# Side-chain preferences at the interface of a minibinder and a DUF2844 protein

A loop phenylalanine, flanked in the binding site by a helical surface and arginine-bearing loops, distinguished the target, a DUF2844 domain-containing protein from an Acidobacteriota bacterium. The binder was an 89-residue helical minibinder.

Target sequence: MIQRFQLGLLLLAAMIASAPRASAALGQPVRSVEGDRIMMQGELKIIPGEGFTVHQIATRAGITVKEYVSADGVVFGVSWHGSVFPDLSHLLGSYFAEFQRAAAAQATYRRRHIMVHTQKLVVETGGHMRDLRGRAYLPALLPAGASAAIVE

Starting binder: EEEEEAAEVFREIYDFLSKFAKDDEQREDFAEILEDYEKRYPGVSNSKLRRAYRKAKKLLEEAFEEGEMDPDDLMYNFMQYFQLYLNDQ

Computed backbone of the complex, before any changes:
Amino acid sequence: MIQRFQLGLLLLAAMIASAPRASAALGQPVRSVEGDRIMMQGELKIIPGEGFTVHQIATRAGITVKEYVSADGVVFGVSWHGSVFPDLSHLLGSYFAEFQRAAAAQATYRRRHIMVHTQKLVVETGGHMRDLRGRAYLPALLPAGASAAIVE
Amino acid sequence: EEEEEAAEVFREIYDFLSKFAKDDEQREDFAEILEDYEKRYPGVSNSKLRRAYRKAKKLLEEAFEEGEMDPDDLMYNFMQYFQLYLNDQ
């Protein structure tokens, strides 16, 4: 009884966790980038960096998204620029709820930009209308010796 | 029918933002930006659009009443929070 129920619960949890993450970017393995490209209806270009690669998705909607992939094959950062905000629920994936809570705690916001810094997640928005910019990254997953400035 | 309801929400957004516009040039910018945004949201339910609008509107009205928001930043901040609430669970 216990062994069968434990196996069933593990399989169910794995199925649930896998399905929602098929559309996420941050924290996902590099193989997820093709799914992101399809969802955004964009064109993918891979640009080598020092200890990482940049997977750039340029969309017809006027948004360019960059997914920063470590040597270990994990998306440790994302950045965007364009005329509209990207779908942050997609880009941040499982980190989106943490971002929402942190942003809501700044309800009396005195700045035009959202700046979320938690132990696990950094999200910074910037730019102007018609030239929106922003980034998100997981500090613990930055390549060794790299600064957060590489996510731009 | 659903397209008509979405257009109604974006017209309400325009009416709200235009109250705080500093001149007609800024109102034209708002209209242009909102028209572009409306074309990019065909798959979002009308109830989500209205809920996101109400939440973003309330937040910005409170910020203006407290003197915490520059009118020049209004459109940027509205759309930022609108997008945030649009994906709210």

All structures were modelled, and every statement about binding was a prediction drawn from those models rather than a measurement. Each mutant was compared with the parent sequence, meaning the best design up to that point, and its edits were kept only where stated.

## Helix 2 and the margins

Binder Ile33 to Val, in helix 2, was predicted to bind worse. Isoleucine had rested against target Met129. The shorter valine may have reached it less well, but this mutant could not be placed reliably on the target.

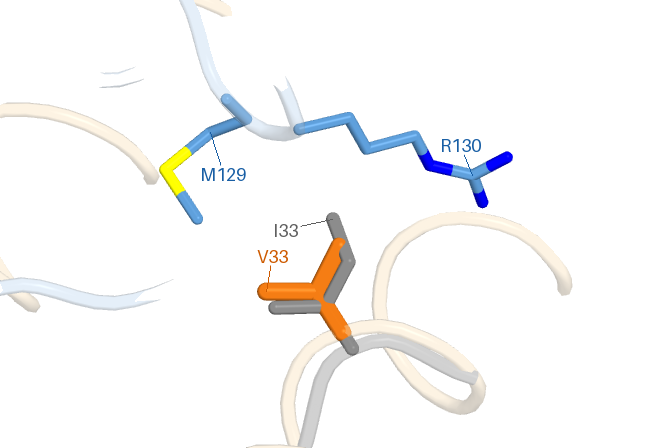
Ile33 to Val, overlaid on the parent pose near target Met129 and Arg130, with the old side chain gray, the new one orange and target residues blue. These views use one predicted model apiece and draw its polar contacts as dashes; the description keeps to bonds found in a majority of the models.

Glu66 to Asp, in a binder loop, left computed binding essentially unchanged. Glutamate had lacked a steady partner, whereas aspartate formed a hydrogen bond to target Tyr109 and a salt bridge with Arg110, without evident benefit.

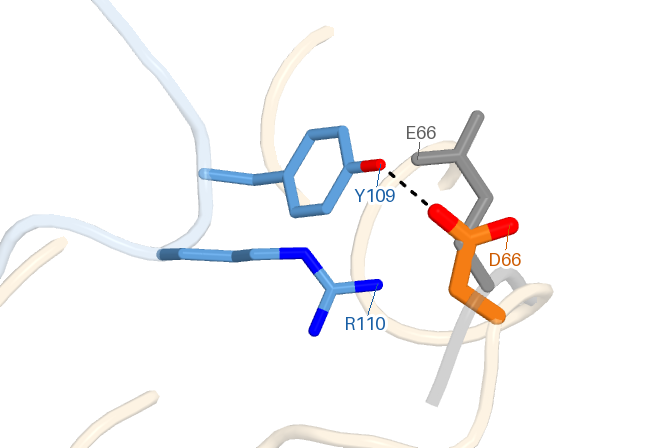
Glu66 to Asp near target Tyr109 and Arg110, with the old binder overlaid on the new pose.

With Asn87 to Val, at the end of binder helix 4, predicted affinity stayed about level. Valine retained the contact with target Phe96 and added Ser89, while binder Arg40 gained a hydrogen bond to the target Phe85 backbone.

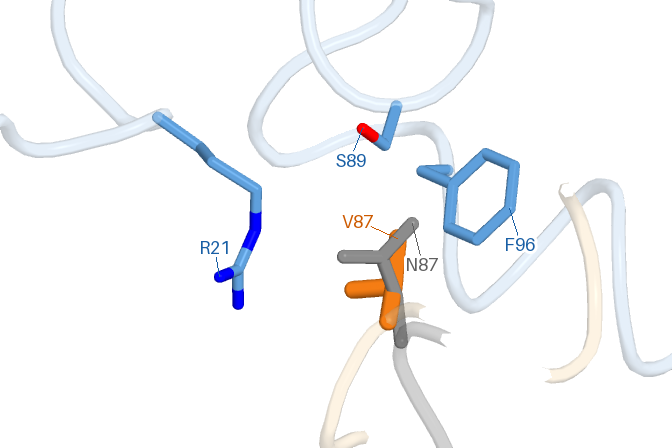
Asn87 to Val near target Ser89 and Phe96, with the old binder overlaid on the new pose.

## Around the target's Phe85 loop

The helix 4 mutant combining Tyr76 to Phe and Gln83 to Met came out far ahead in the prediction and became the parent sequence. Without its hydroxyl, residue 76 lost a hydrogen bond to the target Gly126 backbone, but its ring remained among Phe85, Met129 and Leu132. Binder Met83 kept glutamine's contact with target Phe85 and gave up its hydrogen bond to the Pro86 backbone. The pose shifted, bringing binder Tyr37 onto target Met129 and helix 3 into further contact with target Ala104 and Ala107. This largely nonpolar surface plausibly preferred less polar partners, although neither edit could be credited alone.

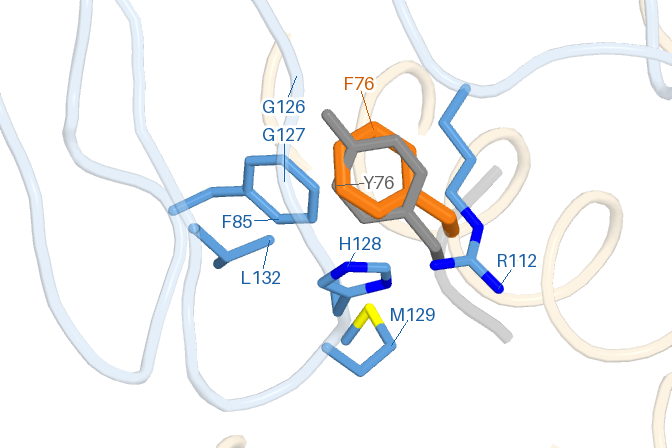
Tyr76 to Phe among target Phe85, Arg112, Gly126, Met129 and Leu132.

Computed binding went down sharply with binder Met83 to Ile. Methionine had lain against target Phe85, while isoleucine held no consistent contact. The binder moved, losing the recently acquired Tyr37 and helix 3 contacts. Hydrophobicity alone therefore seemed insufficient, and a flexible, unbranched chain may have fitted better.

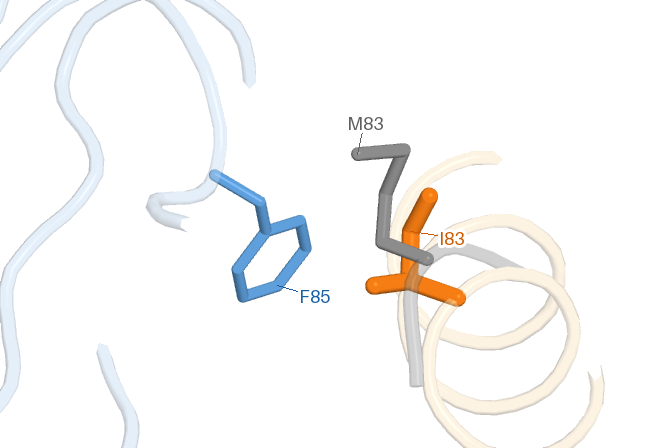
Met83 to Ile beside target Phe85.

Glu32 to Trp, in binder helix 2, was predicted to bind much worse. A salt bridge with target Arg130 gave way to packing against Ser83, Val84 and Arg130. The pose changed, and binder Ile33, Tyr37 and Arg40 each lost packing, suggesting that the bulky ring both removed a useful charge and displaced its neighbours.

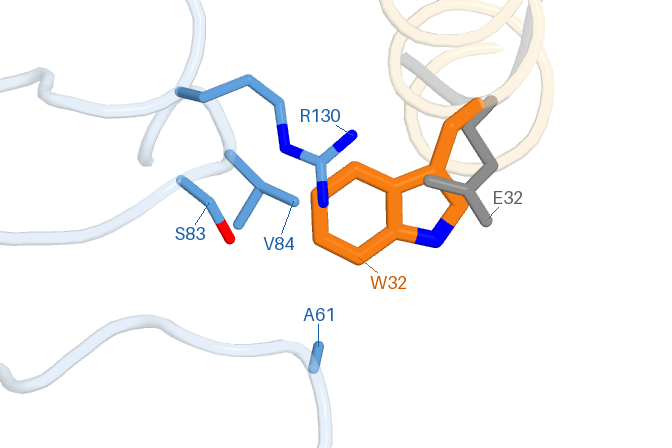
Glu32 to Trp near target Ser83, Val84 and Arg130, with the old binder overlaid on the new pose.

## Along the face of helix 4

Binder Leu84 to Met raised predicted affinity and was carried forward. Leucine had touched target Leu88, Phe96 and Phe99, with a backbone hydrogen bond to Gln100. Methionine lay against Phe96, Phe99 and Gln100, and binder Asp88 now reached target Phe96. The flexible thioether probably adapted more readily to this aromatic helical surface.

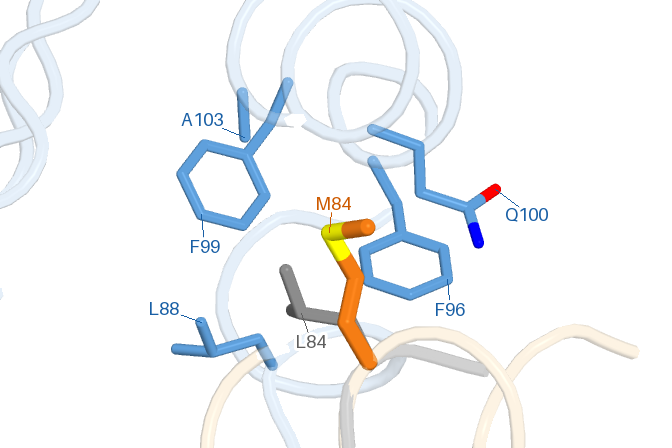
Leu84 to Met among target Leu88, Phe96, Phe99 and Gln100.

Binder Asp72 to Glu made no appreciable difference to the prediction. The longer acid formed a salt bridge with target Arg112, where aspartate had held no steady contact. The cost of desolvating the charges may have offset their attraction.

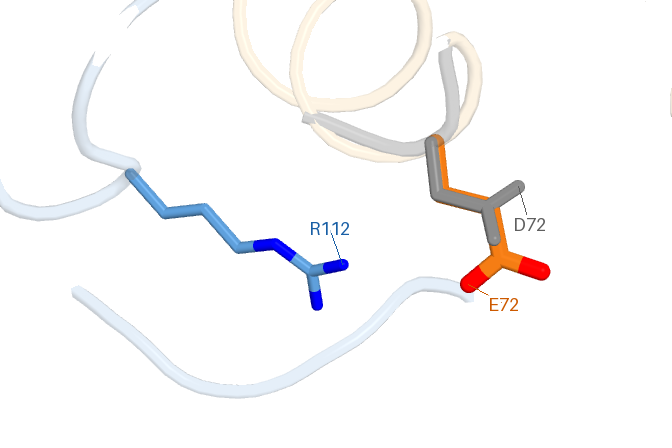
Asp72 to Glu beside target Arg112.

Pairing Arg40 to Met in helix 2 with Asn77 to Leu in helix 4 put the mutant far behind in the prediction. The arginine had touched target Val84 and hydrogen-bonded to the Ala61 backbone, and the asparagine had bonded to the Thr108 backbone. Neither new side chain could donate such bonds, but no dependable pose emerged, and the edits' effects could not be separated.

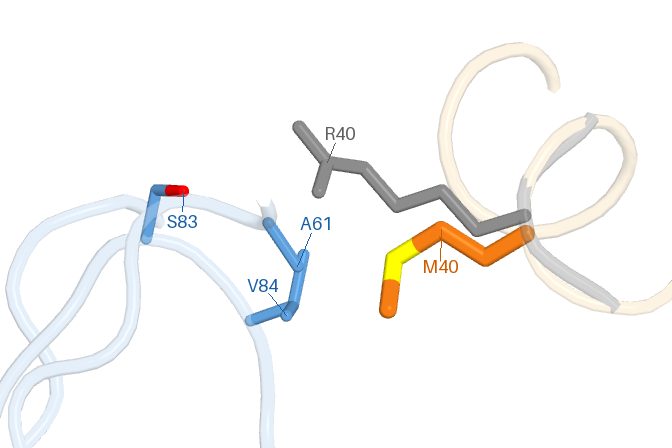
Arg40 to Met, overlaid on the parent pose near target Ala61, Ser83 and Val84.

For binder Asn77 to Thr with Met83 to Trp, predicted affinity was much lower. Threonine lost the bond to target Thr108 and only grazed Arg111 and Arg112. Tryptophan exchanged packing against target Phe85 for a hydrogen bond to the Pro86 backbone. Either loss could have been responsible.

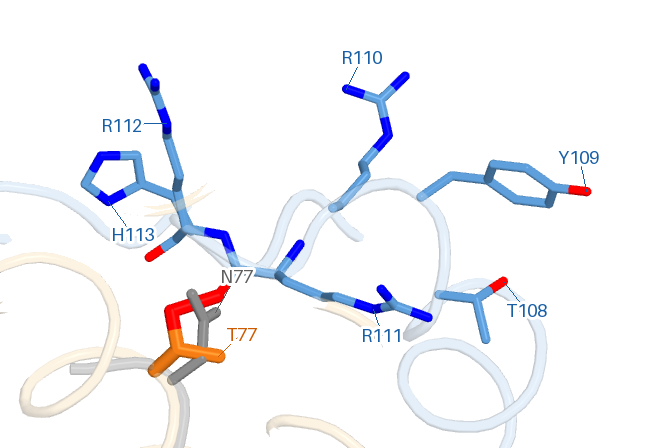
Asn77 to Thr beside the target segment from Thr108 to His113.

The mutant carrying binder Met79 to Phe and Gln80 to Asn was predicted to bind far worse. Methionine had contacted target Phe85 and Met129, while glutamine had contacted Phe85 and Ile114 and hydrogen-bonded to Thr125. Crowding at position 79 or lost reach at 80 was conceivable, but the modelled placement was too uncertain to tell.

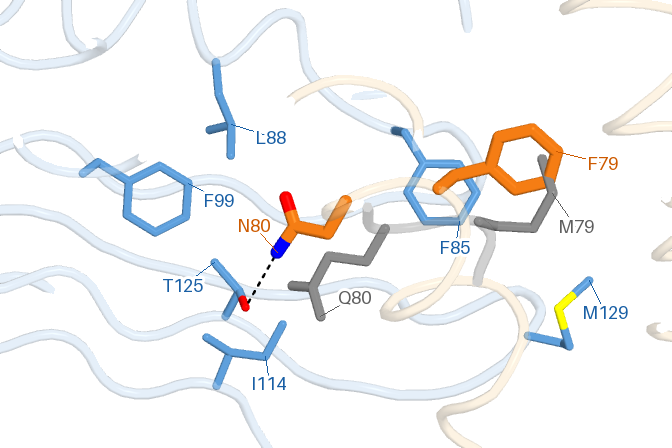
Met79 to Phe and Gln80 to Asn near target Phe85, Ile114, Thr125 and Met129.

With binder Gln80 to Phe, computed binding went up, and this mutant became the parent sequence. The ring gave up the hydrogen bond to target Thr125 but packed against that residue, kept Phe85 and Ile114, and extended to Phe99 and Ala103. It apparently filled a mostly hydrophobic recess better than the amide had. Elsewhere, binder Glu65 and Glu68 gained backbone hydrogen bonds to the target's Arg110 loop, although binder Met84 lost contact with target Phe99.

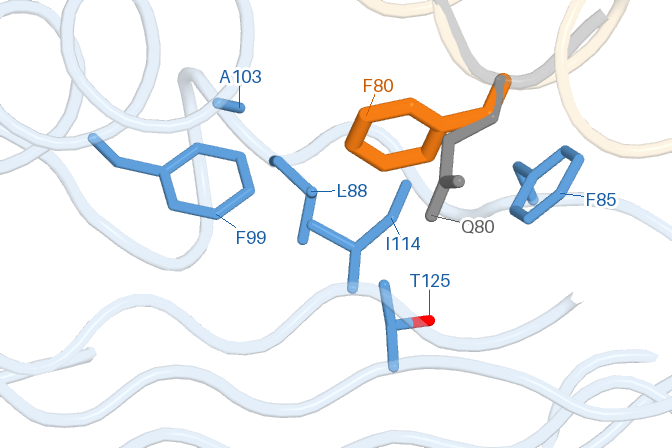
Gln80 to Phe among target Phe85, Phe99, Ala103, Ile114 and Thr125.

Binder Asn87 to Ala came out about even in the prediction. Asparagine had touched target Asp87 and made a backbone hydrogen bond to Ser89, whereas alanine merely brushed the area. As with valine, the side chain here seemed to matter little.

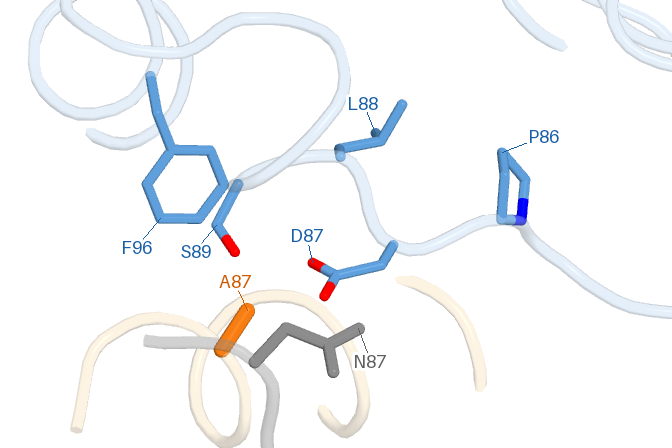
Asn87 to Ala near target Asp87, Ser89 and Phe96.

Binder Asp72 to Glu, repeated in the current parent sequence, left predicted affinity much the same. A glancing contact with target Arg112 became a salt bridge, again with no clear return.

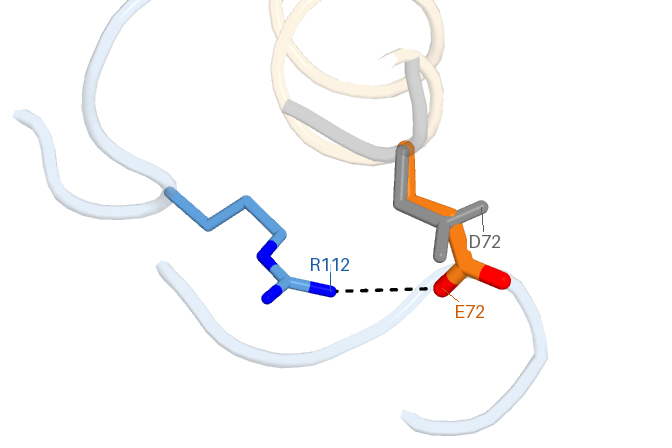
Asp72 to Glu next to target Arg112.

## The flanks formed by helices 2 and 3

Ile33 to Thr, together with Asp70 to Glu in a binder loop, lowered computed binding greatly. Threonine traded packing against target Met129 for a hydrogen bond to Arg130, and glutamate lost aspartate's salt bridge with Arg112. Binder Asp29 also lost its salt bridge with target Arg130. Other helix 2 residues moved onto target Met129, evidently without compensating, and neither edit could be blamed alone.

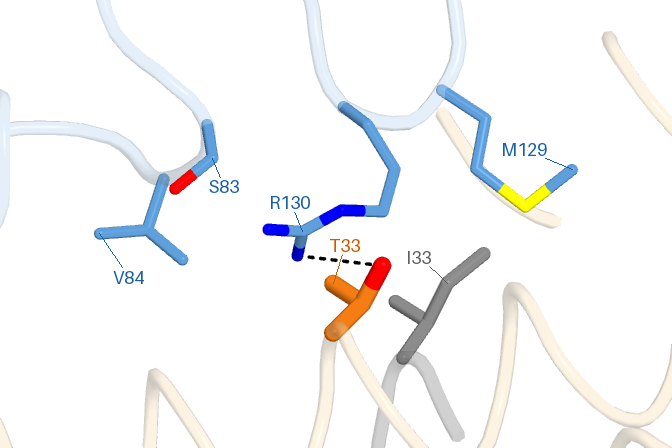
Ile33 to Thr near target Val84, Met129 and Arg130.

Leu59 to Ile, in binder helix 3, fell far behind in the prediction. Leucine had covered target Ala104 and Ala107, but isoleucine met Tyr109 instead, and binder Ala63 likewise left target Ala107 for Tyr109. Branching nearer the backbone may have spoiled a close fit against the small alanines.

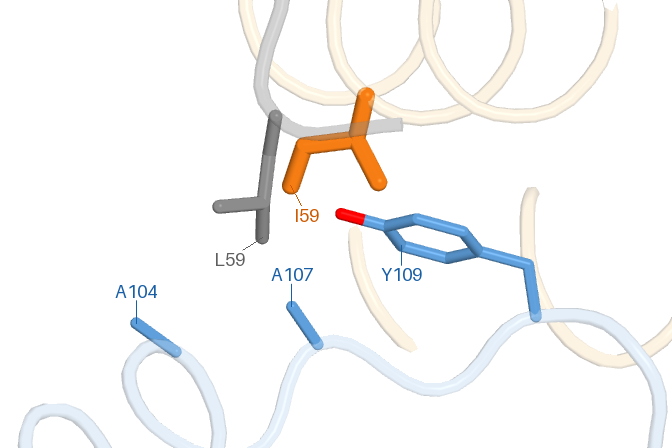
Leu59 to Ile near target Ala104, Ala107 and Tyr109.

Asp29 to Glu, in binder helix 2, was predicted to bind about as well as the parent sequence. The salt bridge with target Arg130 dwindled to a faint contact, suggesting that this particular pairing was dispensable.

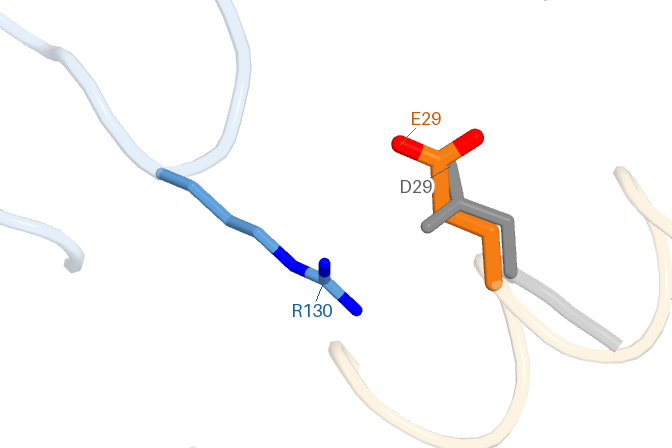
Asp29 to Glu beside target Arg130.

Predicted affinity was far lower for binder Ile33 to Gly. Where isoleucine had leaned on target Met129, glycine scarcely reached it. Binder Tyr37 also left that methionine, and binder Arg40 lost its bond to target Ala61. Lost packing was the likely cause, perhaps compounded by glycine's low helix propensity.

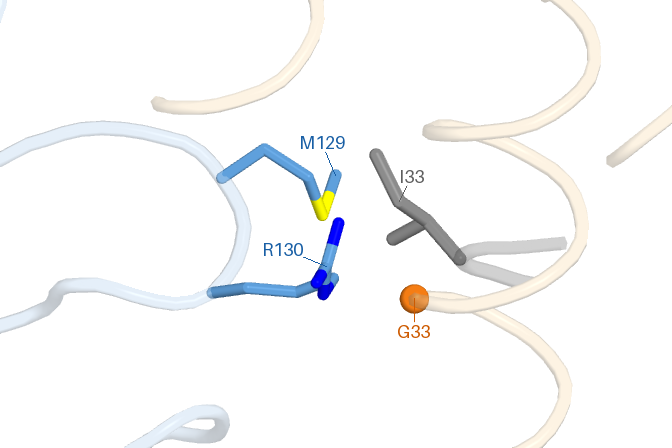
Ile33 to Gly near target Met129 and Arg130.

## The interface as a whole

The best design carried Tyr76 to Phe, Gln80 to Phe, Gln83 to Met and Leu84 to Met. It was predicted to bind far better than the starting binder, with a confidently modelled interface.

Final binder: EEEEEAAEVFREIYDFLSKFAKDDEQREDFAEILEDYEKRYPGVSNSKLRRAYRKAKKLLEEAFEEGEMDPDDLMFNFMFYFMMYLNDQ

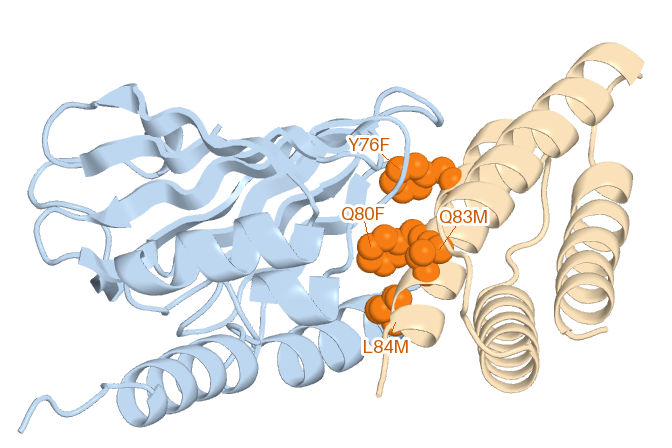
The final complex, with the target pale blue, the binder pale orange and side chains that differ from the start as orange spheres.

The predictions favored a nonpolar face on binder helix 4, with Phe76, Met79, Phe80 and Met83 gathered around target Phe85, and binder Met84 against target Phe96 and Gln100. The gains at positions 80 and 84 were isolated by single edits, whereas Phe76 was introduced only alongside Met83. On the flanks, they favored binder Ile33 against target Met129, binder Leu59 against target Ala104 and Ala107, and binder Glu32 paired with target Arg130. Binder Arg40 and Asn77, which hydrogen-bonded to the target backbone, also appeared worth retaining, though only on the evidence of double mutants.

Binder positions 29, 66, 72 and 87 tolerated the edits tried, and added salt bridges brought no clear predicted gain. The predictions disfavored shrinking residue 33, placing isoleucine at 59 or 83, and replacing the acid at 32 with a bulky ring.